Designing a minibinder against the flavodoxin WrbA

The site on the multimeric flavodoxin WrbA from Bacillales posed a problem of mixed chemistry. Leucine, valine and aromatic side chains lay among glutamines, lysines and an arginine, so a binder had to cover nonpolar surface while accommodating the polar groups around it.

The target sequence, possibly one domain of the protein, was: MKITVVSGSTRENSNSEWLANRLIEGHEVDWLKLREYKIHPIVDQRHTPGGFTLVDDDYDTLIKQVVNSDLIVFATPLYWYGMSGLMKNFIDRWSQSLRDTTFDFRQAMEGKRCFLLIVGGNQVHLKALPLVQQFQLIFEFMKIDFKGYLIGQGSKPGEVKLDHRGLAELGVWREKFQLWADEN

The starting binder, 91 residues long, was: SNLDLEAVTDEDISTAEKQQKVLNDLEVILKELLKQSKGSDFLQAYVQNLLGITDEFKADGSTPQSDFRLFVKHAYIAQQNVRKSLAEAAN

This is the structural model for those sequences.
């Protein structure tokens, strides 16, 4: 089972990336740290004659890696009850991929296994639920198989290591990831 | 429990005592939803998270009403998602 971790973290040594690294330990993994790439915000050309114009950035390379994985982990901090701006820019470009004639993005993503990982500060287990619902709606629209999600609590670097609830849930998900790998 | 999650009002959660009564009913509902959601790892996680929030709110004794309303809303969403999942499995 090949995993791609799409990280929307805006900094090195983030709690979300630490937690994600523990989740995927022992699997074949490609990391897409969105902060390391150039992804322009979407320009809405869905109704423009001729469709979307070419964009000279990293998006096309990244989205093709994402669709070629067996499981995608979306790892994001909770910013203002939502995903990071980096993650949002990446996902917004899916409107372009849905109109791309060089490959069938919708078919590539239908039934794709996805997992959501969110880290935030105080009361994150409650405050992240609107974002979980947003991803649920996104995945339902794309007919993605939403396998589950993990919420960790941590603000300062390294604080997620002290989140006993999040670490207990991590253990359960590590077992599920192994079961899914063995099914392949 | 007979609690109608969609019908919970601000008055129903206006005091710490009223909140504790709602949390006791929610715990019963969420434990049943946990049993009913065994066919979905996502729904299991969603309901389990809500049970954890129930425990946290009980331990806190009192919760700001806006946070409590958000929690009840997501308990209702979980209930609807589990009902939909069971209906689909019956076909």

All structures were computed, and calculation rather than experiment decided whether a change helped binding, hurt it or left it alone.

The binder met the target through its third and fourth helices. Each variant was built from and compared with the parent sequence, meaning the best design up to that point. In the paragraphs below, residues numbered under 100 belong to the binder and those over 100 to the target.

Variant 1. Phenylalanine was put in place of Leu70, a helix 4 residue that rested against the target's Leu126. The variant ranked lower. The ring reached Pro130 as well as Leu126, but the binder's Asp67 lost its packing with Leu126, and Asp41 its packing with Lys176. The larger side chain may have shifted how the binder sat.

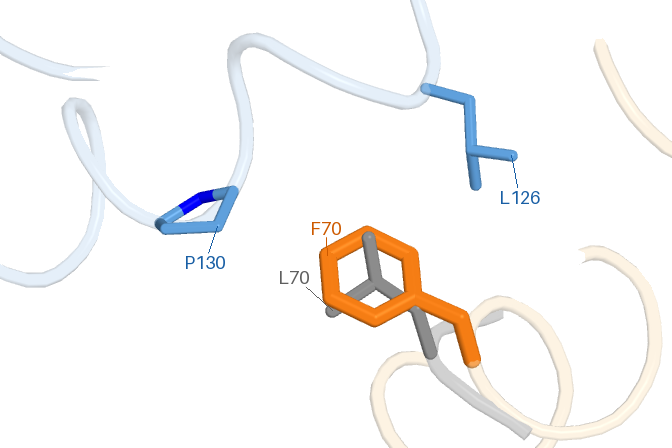
Phenylalanine in place of Leu70 near the target's Leu126 and Pro130, with the old side chain gray, the new one orange and target residues blue. These views use one predicted model apiece and draw its polar contacts as dashes; the text counts only contacts that most of the models share.

Variant 2. Phenylalanine went in place of Asn49 on helix 3, which hydrogen-bonded to the target's His125 and Arg165. The modelled interaction got much weaker. No reliable bound arrangement emerged, so any explanation is tentative, but a large ring unable to form those side-chain hydrogen bonds may have fitted poorly.

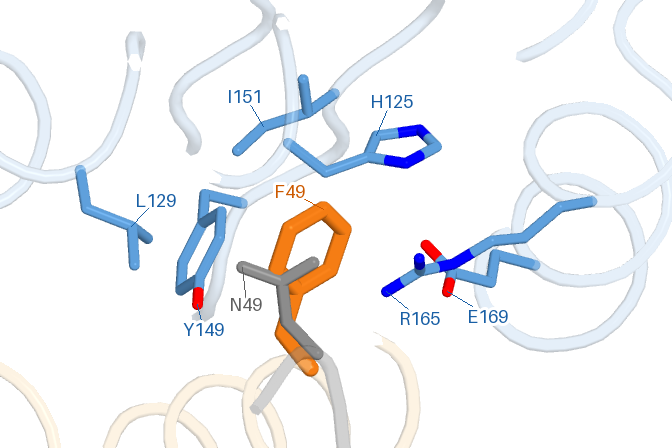
Phenylalanine in place of Asn49, with target residues including His125, Tyr149 and Arg165.

Variant 3. This variant carried tyrosine in place of Phe57, a helix 3 residue that only grazed the target's Leu126. A large predicted loss followed. Tyrosine grazed Leu126 in the same way, so the contacts did not explain the result.

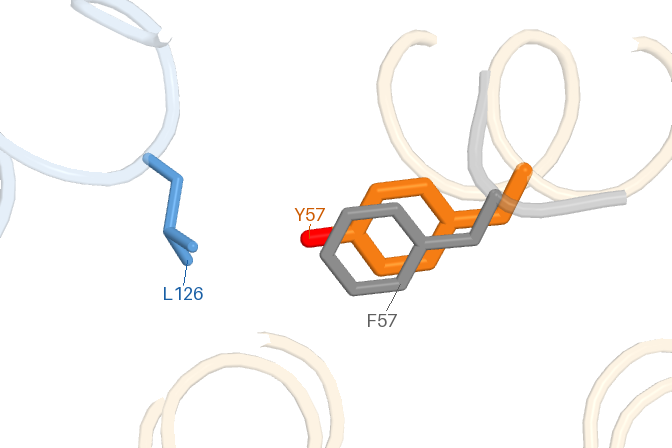
Tyrosine in place of Phe57, with the target's Leu126.

Variant 4. Aspartate was introduced in place of Gln48, which lay on helix 3 in marginal contact with the target's Arg165. The ranking was essentially unchanged. The new carboxylate came near the similarly charged Glu169, but a peripheral, presumably solvated position could have softened the repulsion.

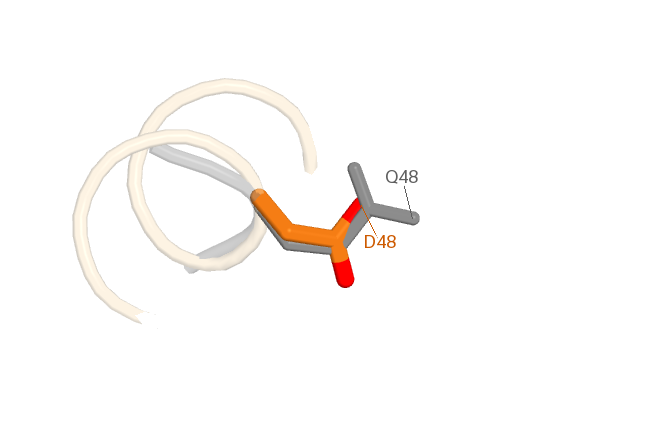
Aspartate in place of Gln48, with no target residue close enough to be drawn.

Variant 5. Two substitutions came together: histidine in place of Asp41 and glutamine in place of Leu70. Asp41, on helix 3, had packed against the target's Trp173 and Lys176 and formed a salt bridge with the lysine, while Leu70 had touched Leu126. The pair was expected to reduce affinity sharply. His41 kept the packing but traded the salt bridge for a hydrogen bond, and Gln70 stayed against Leu126 while hydrogen-bonding to Lys127. Either the lost charge pair or the polar amide beside a leucine could have been responsible.

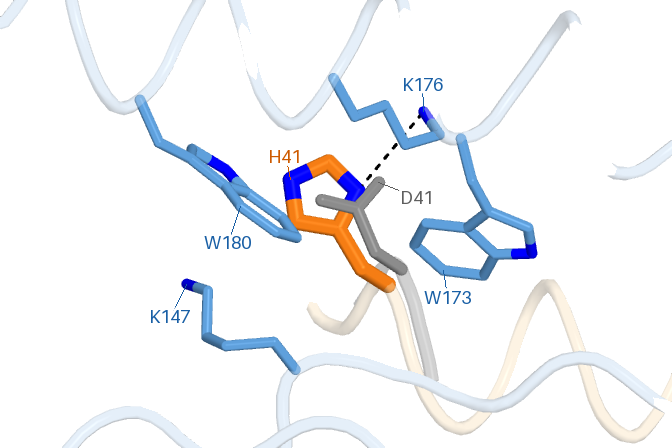
Histidine in place of Asp41, with the target's Lys147, Trp173, Lys176 and Trp180.

Variant 6. Helix 4 received asparagine in place of His74 and leucine in place of Ile77. The histidine had lain against the target's Leu129 and Pro130, and the isoleucine had just brushed Gln133. This design ranked below the parent sequence. Asn74 hydrogen-bonded to Gln133 and Leu77 packed against it, but contact with Pro130 disappeared, as did that between the binder's Tyr46 and Leu129. Reduced cover of this nonpolar patch may have outweighed the additions.

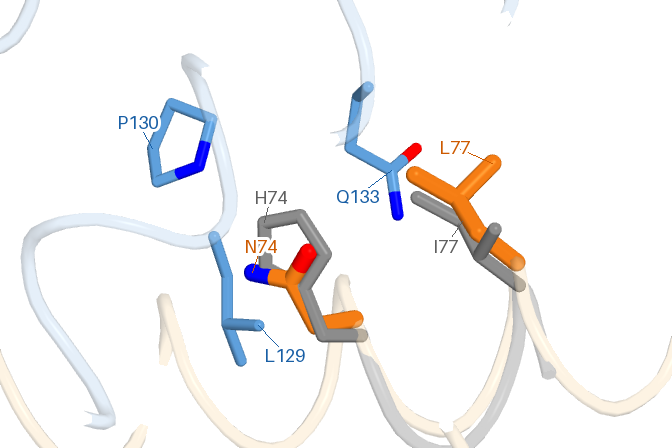
Asparagine in place of His74 and leucine in place of Ile77, with the target's Leu129, Pro130 and Gln133.

Variant 7. On helix 3, leucine was put in place of both Tyr46 and Ile53. The tyrosine had contacted the target's Leu129, Val132 and Tyr149, and the isoleucine had contacted Leu126. The result was a predicted gain, and this became the parent sequence. Leu46 packed only against Tyr149, whereas Leu53 reached both His125 and Leu126, and Asp41 picked up Trp180. Less bulk at 46 or a better shape at 53 may have let the helix settle, and leucine generally suits helices well, but the two contributions could not be separated.

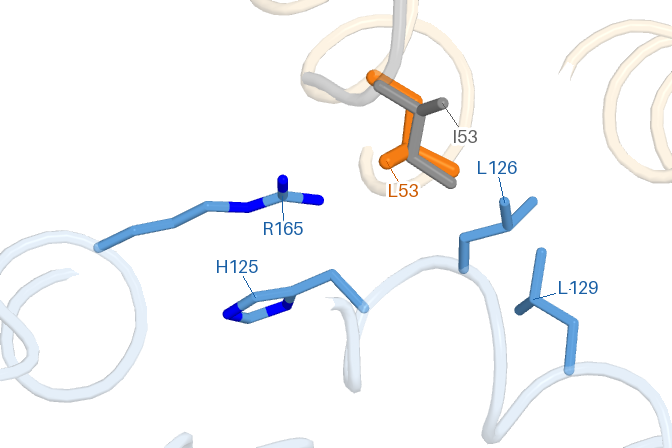
Leucine in place of Ile53, with the target's His125, Leu126, Leu129 and Arg165.

Variant 8. Alanine was tried in place of Phe42 on helix 3. The ring had nestled among the target's Val132, Gln136, Phe146, Gly148 and Tyr149, and the residue's backbone had hydrogen-bonded to that of Lys147. The variant ranked far lower. Alanine made only glancing contacts, and Asp41 lost Trp180. A methyl group probably left empty a largely nonpolar hollow that the ring had filled.

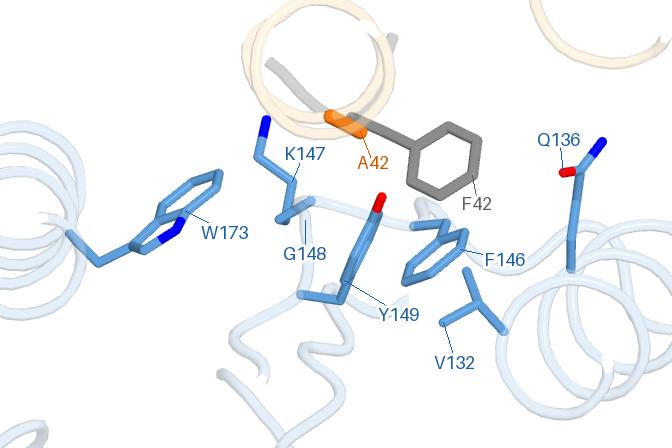
Alanine in place of Phe42, with target residues including Val132, Gln136, Phe146 and Tyr149.

Variant 9. Methionine in place of Asp41 was combined with arginine in place of Gly52, both on helix 3. The aspartate had its salt bridge to the target's Lys176 and packed against Trp173 and Trp180, while the glycine scarcely met Arg165. The modelled interaction got weaker. Met41 preserved the packing without the salt bridge. Arg52 formed a salt bridge with Glu169 but also pressed against the positive Arg165. The cost was plausibly electrostatic, at either position or both.

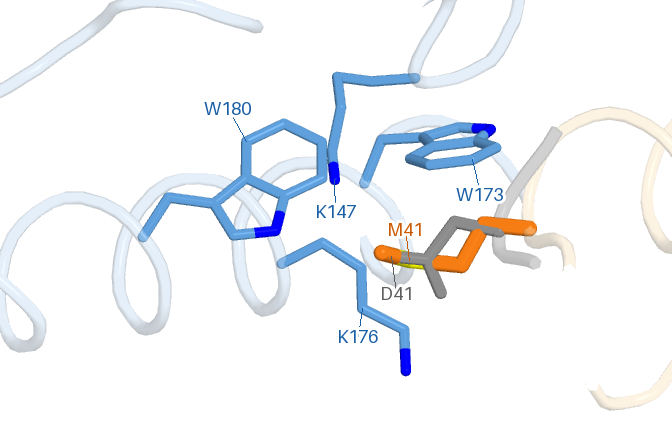
Methionine in place of Asp41, with the target's Lys147, Trp173, Lys176 and Trp180.

Variant 10. Glutamine in place of Leu70, the partner of the target's Leu126, was now tested alone. The predicted loss was large. Gln70 made little contact with Leu126, suggesting that this spot needed nonpolar packing. The substitution might thus have been enough to account for variant 5, although the parent sequence had since changed.

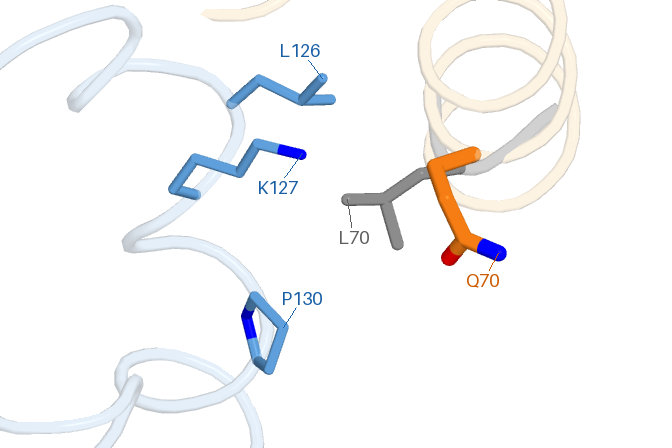
Glutamine in place of Leu70, with the target's Leu126, Lys127 and Pro130.

Variant 11. Glutamate went in place of Asp41, and tryptophan in place of Asn49. The aspartate had paired with the target's Lys176 beside Trp173 and Trp180, and the asparagine had hydrogen-bonded to Tyr149, Arg165 and the backbone of His125. The design fell far below the parent sequence in rank. As in variant 2, the complex could not be modelled with confidence. That parallel cast suspicion on the bulky ring at 49, though glutamate was not cleared.

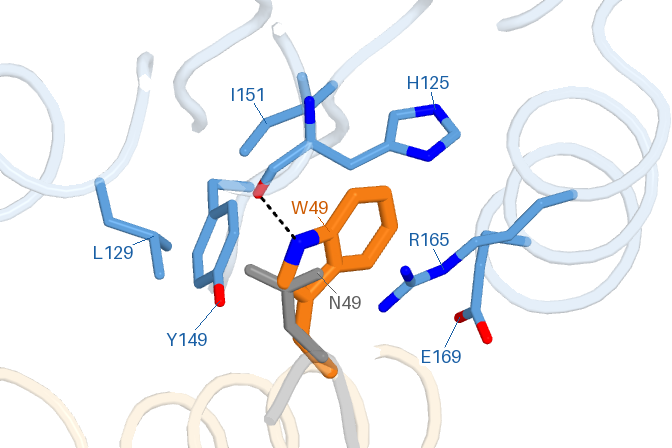
Tryptophan in place of Asn49, with target residues including His125, Tyr149 and Arg165.

Variant 12. This variant had isoleucine in place of Phe42, which filled the hollow by the target's Val132 and Phe146, and leucine in place of Ile77, which skimmed Gln133. Together they were expected to reduce affinity greatly. Ile42 retained Phe146, Gly148 and Tyr149 but missed Val132 and Gln136, and the binder's Asn81 lost a hydrogen bond to Gln136. Leu77 remained peripheral. Position 42 was the likelier cause, since a short, branched side chain lacks the reach of a ring.

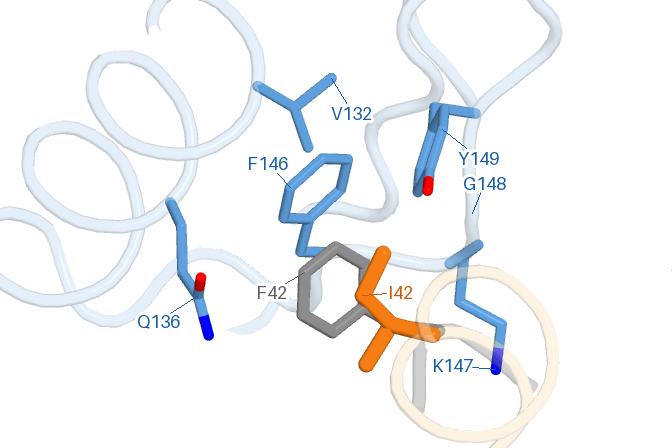
Isoleucine in place of Phe42, with target residues including Val132, Gln136, Phe146 and Tyr149.

Variant 13. Threonine was put in place of Asn49, the hydrogen-bond partner of the target's Tyr149, Arg165 and His125 backbone. The modelled interaction got stronger, and the variant became the parent sequence. Thr49 kept only the bond to Tyr149, but the backbones of the binder's Ala45 and Leu46 now also bonded to that tyrosine. Other contacts lapsed, including Leu46's packing against Tyr149 and a salt bridge from Glu56 to Arg165. The compact side chain may have allowed a better fit around Tyr149, worth more than the contacts surrendered.

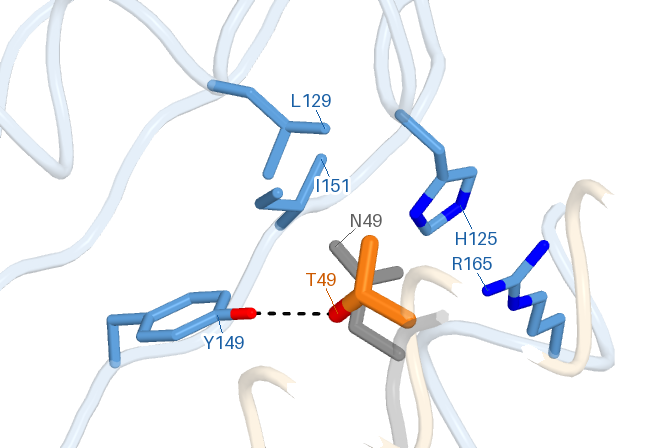
Threonine in place of Asn49, with target residues including His125, Tyr149 and Arg165.

Variant 14. Lysine in place of Phe42 was paired with tyrosine in place of Leu46. The phenylalanine had occupied its hollow, and the leucine's backbone had bonded to the target's Tyr149. A large predicted loss resulted. Lys42 hydrogen-bonded to Gln136 and touched Phe146 and Gly148, but left Val132 and Tyr149. Tyr46 packed against Leu129 and Tyr149 and bonded to Gln133. Exchanging the ring at 42 for a charged chain probably did much of the damage, though the restored tyrosine may have contributed.

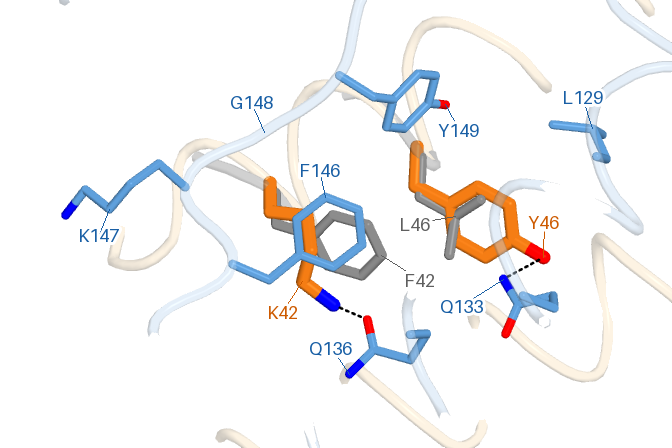
Lysine in place of Phe42 and tyrosine in place of Leu46, with target residues including Leu129, Gln136, Phe146 and Tyr149.

Variant 15. Histidine went in place of Thr49, which hydrogen-bonded to the target's Tyr149, and leucine in place of Ile77, at the fringe of Gln133. Predicted affinity held about level, and the parent sequence was retained. His49 bonded to Tyr149 and the His125 backbone and packed against His125, Leu129 and Tyr149, while Leu77 still made little contact. The backbone bonds from Ala45 and Leu46 vanished, perhaps offsetting the new contacts. Position 49 could apparently accept a ring if it was small and polar.

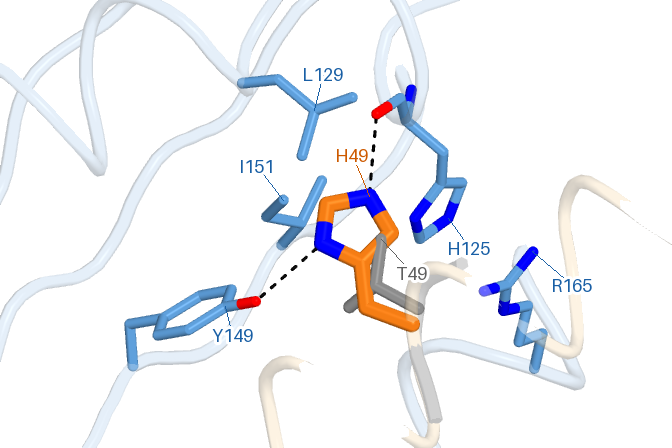
Histidine in place of Thr49, with target residues including His125, Leu129 and Tyr149.

Variant 16. Aspartate was tried in place of Asn81, a helix 4 residue hydrogen-bonded to the target's Gln136. It ranked about the same and was not carried forward. Asp81 kept the bond, probably because both side chains offer an acceptor oxygen at a similar distance.

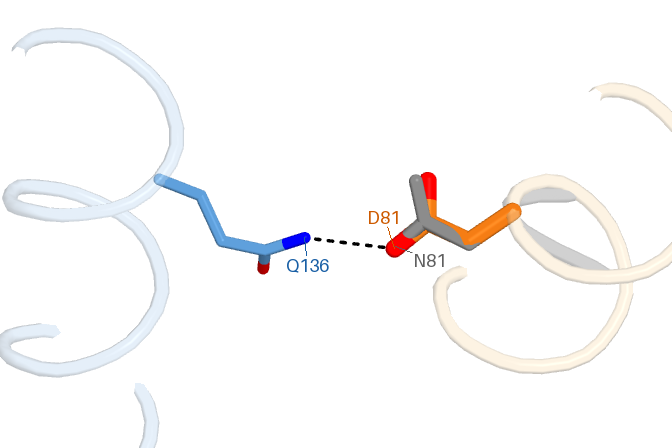
Aspartate in place of Asn81, with the target's Gln136.

Variant 17. Tyrosine was put in place of both Gly52, which barely met the target's Arg165, and Leu70, which lay against Leu126. The variant ranked lower. Tyr52 packed against His125 and Arg165, and Tyr70 against Leu126 and Pro130. The latter echoed the phenylalanine of variant 1, hinting that a ring fitted position 70 less well than leucine, although Tyr52 could have shared the blame.

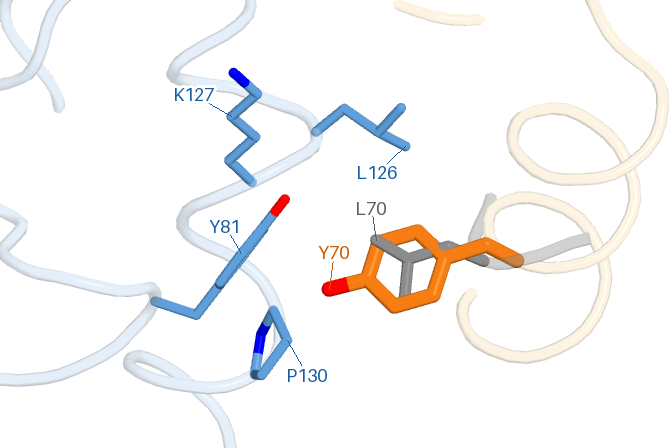
Tyrosine in place of Leu70, with the target's Tyr81, Leu126, Lys127 and Pro130.

The best design overall was variant 13, with leucine in place of Tyr46 and Ile53 and threonine in place of Asn49. It ranked far higher than the starting binder, and its interface was predicted with confidence.

Its sequence was: SNLDLEAVTDEDISTAEKQQKVLNDLEVILKELLKQSKGSDFLQALVQTLLGLTDEFKADGSTPQSDFRLFVKHAYIAQQNVRKSLAEAAN

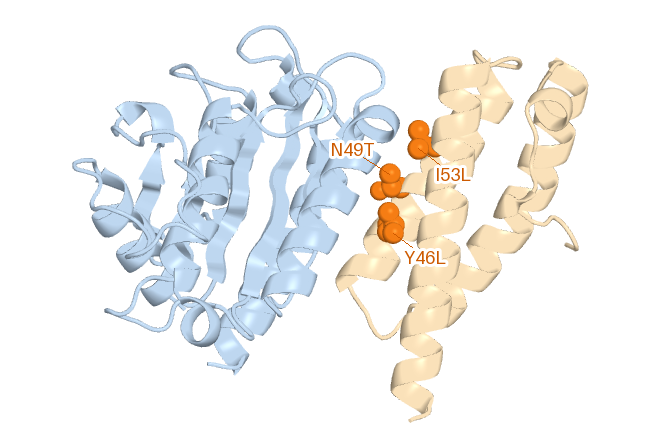
The whole final complex, with the target pale blue, the binder pale orange and side chains that differ from the start as orange spheres.

The predictions favored a binder with two nonpolar anchors: phenylalanine at 42, in the hollow by the target's Val132, Phe146 and Tyr149, and leucine at 70, against Leu126. Between them, position 49 did best with a modest polar side chain able to bond to Tyr149, namely threonine or possibly histidine. Leucines at 46 and 53 were favored as a pair. The evidence for keeping Asp41 opposite Lys176, His74 over Leu129 and Pro130, and Gly52 came only from combined substitutions, while positions 48 and 81 tolerated aspartate.

The predictions argued against smaller or charged side chains at 42, phenylalanine or tryptophan at 49, glutamine or an aromatic ring at 70, and tyrosine at 57. Overall, they favored a close fit around the target's Tyr149 and Leu126 over extra contacts won with bulkier side chains.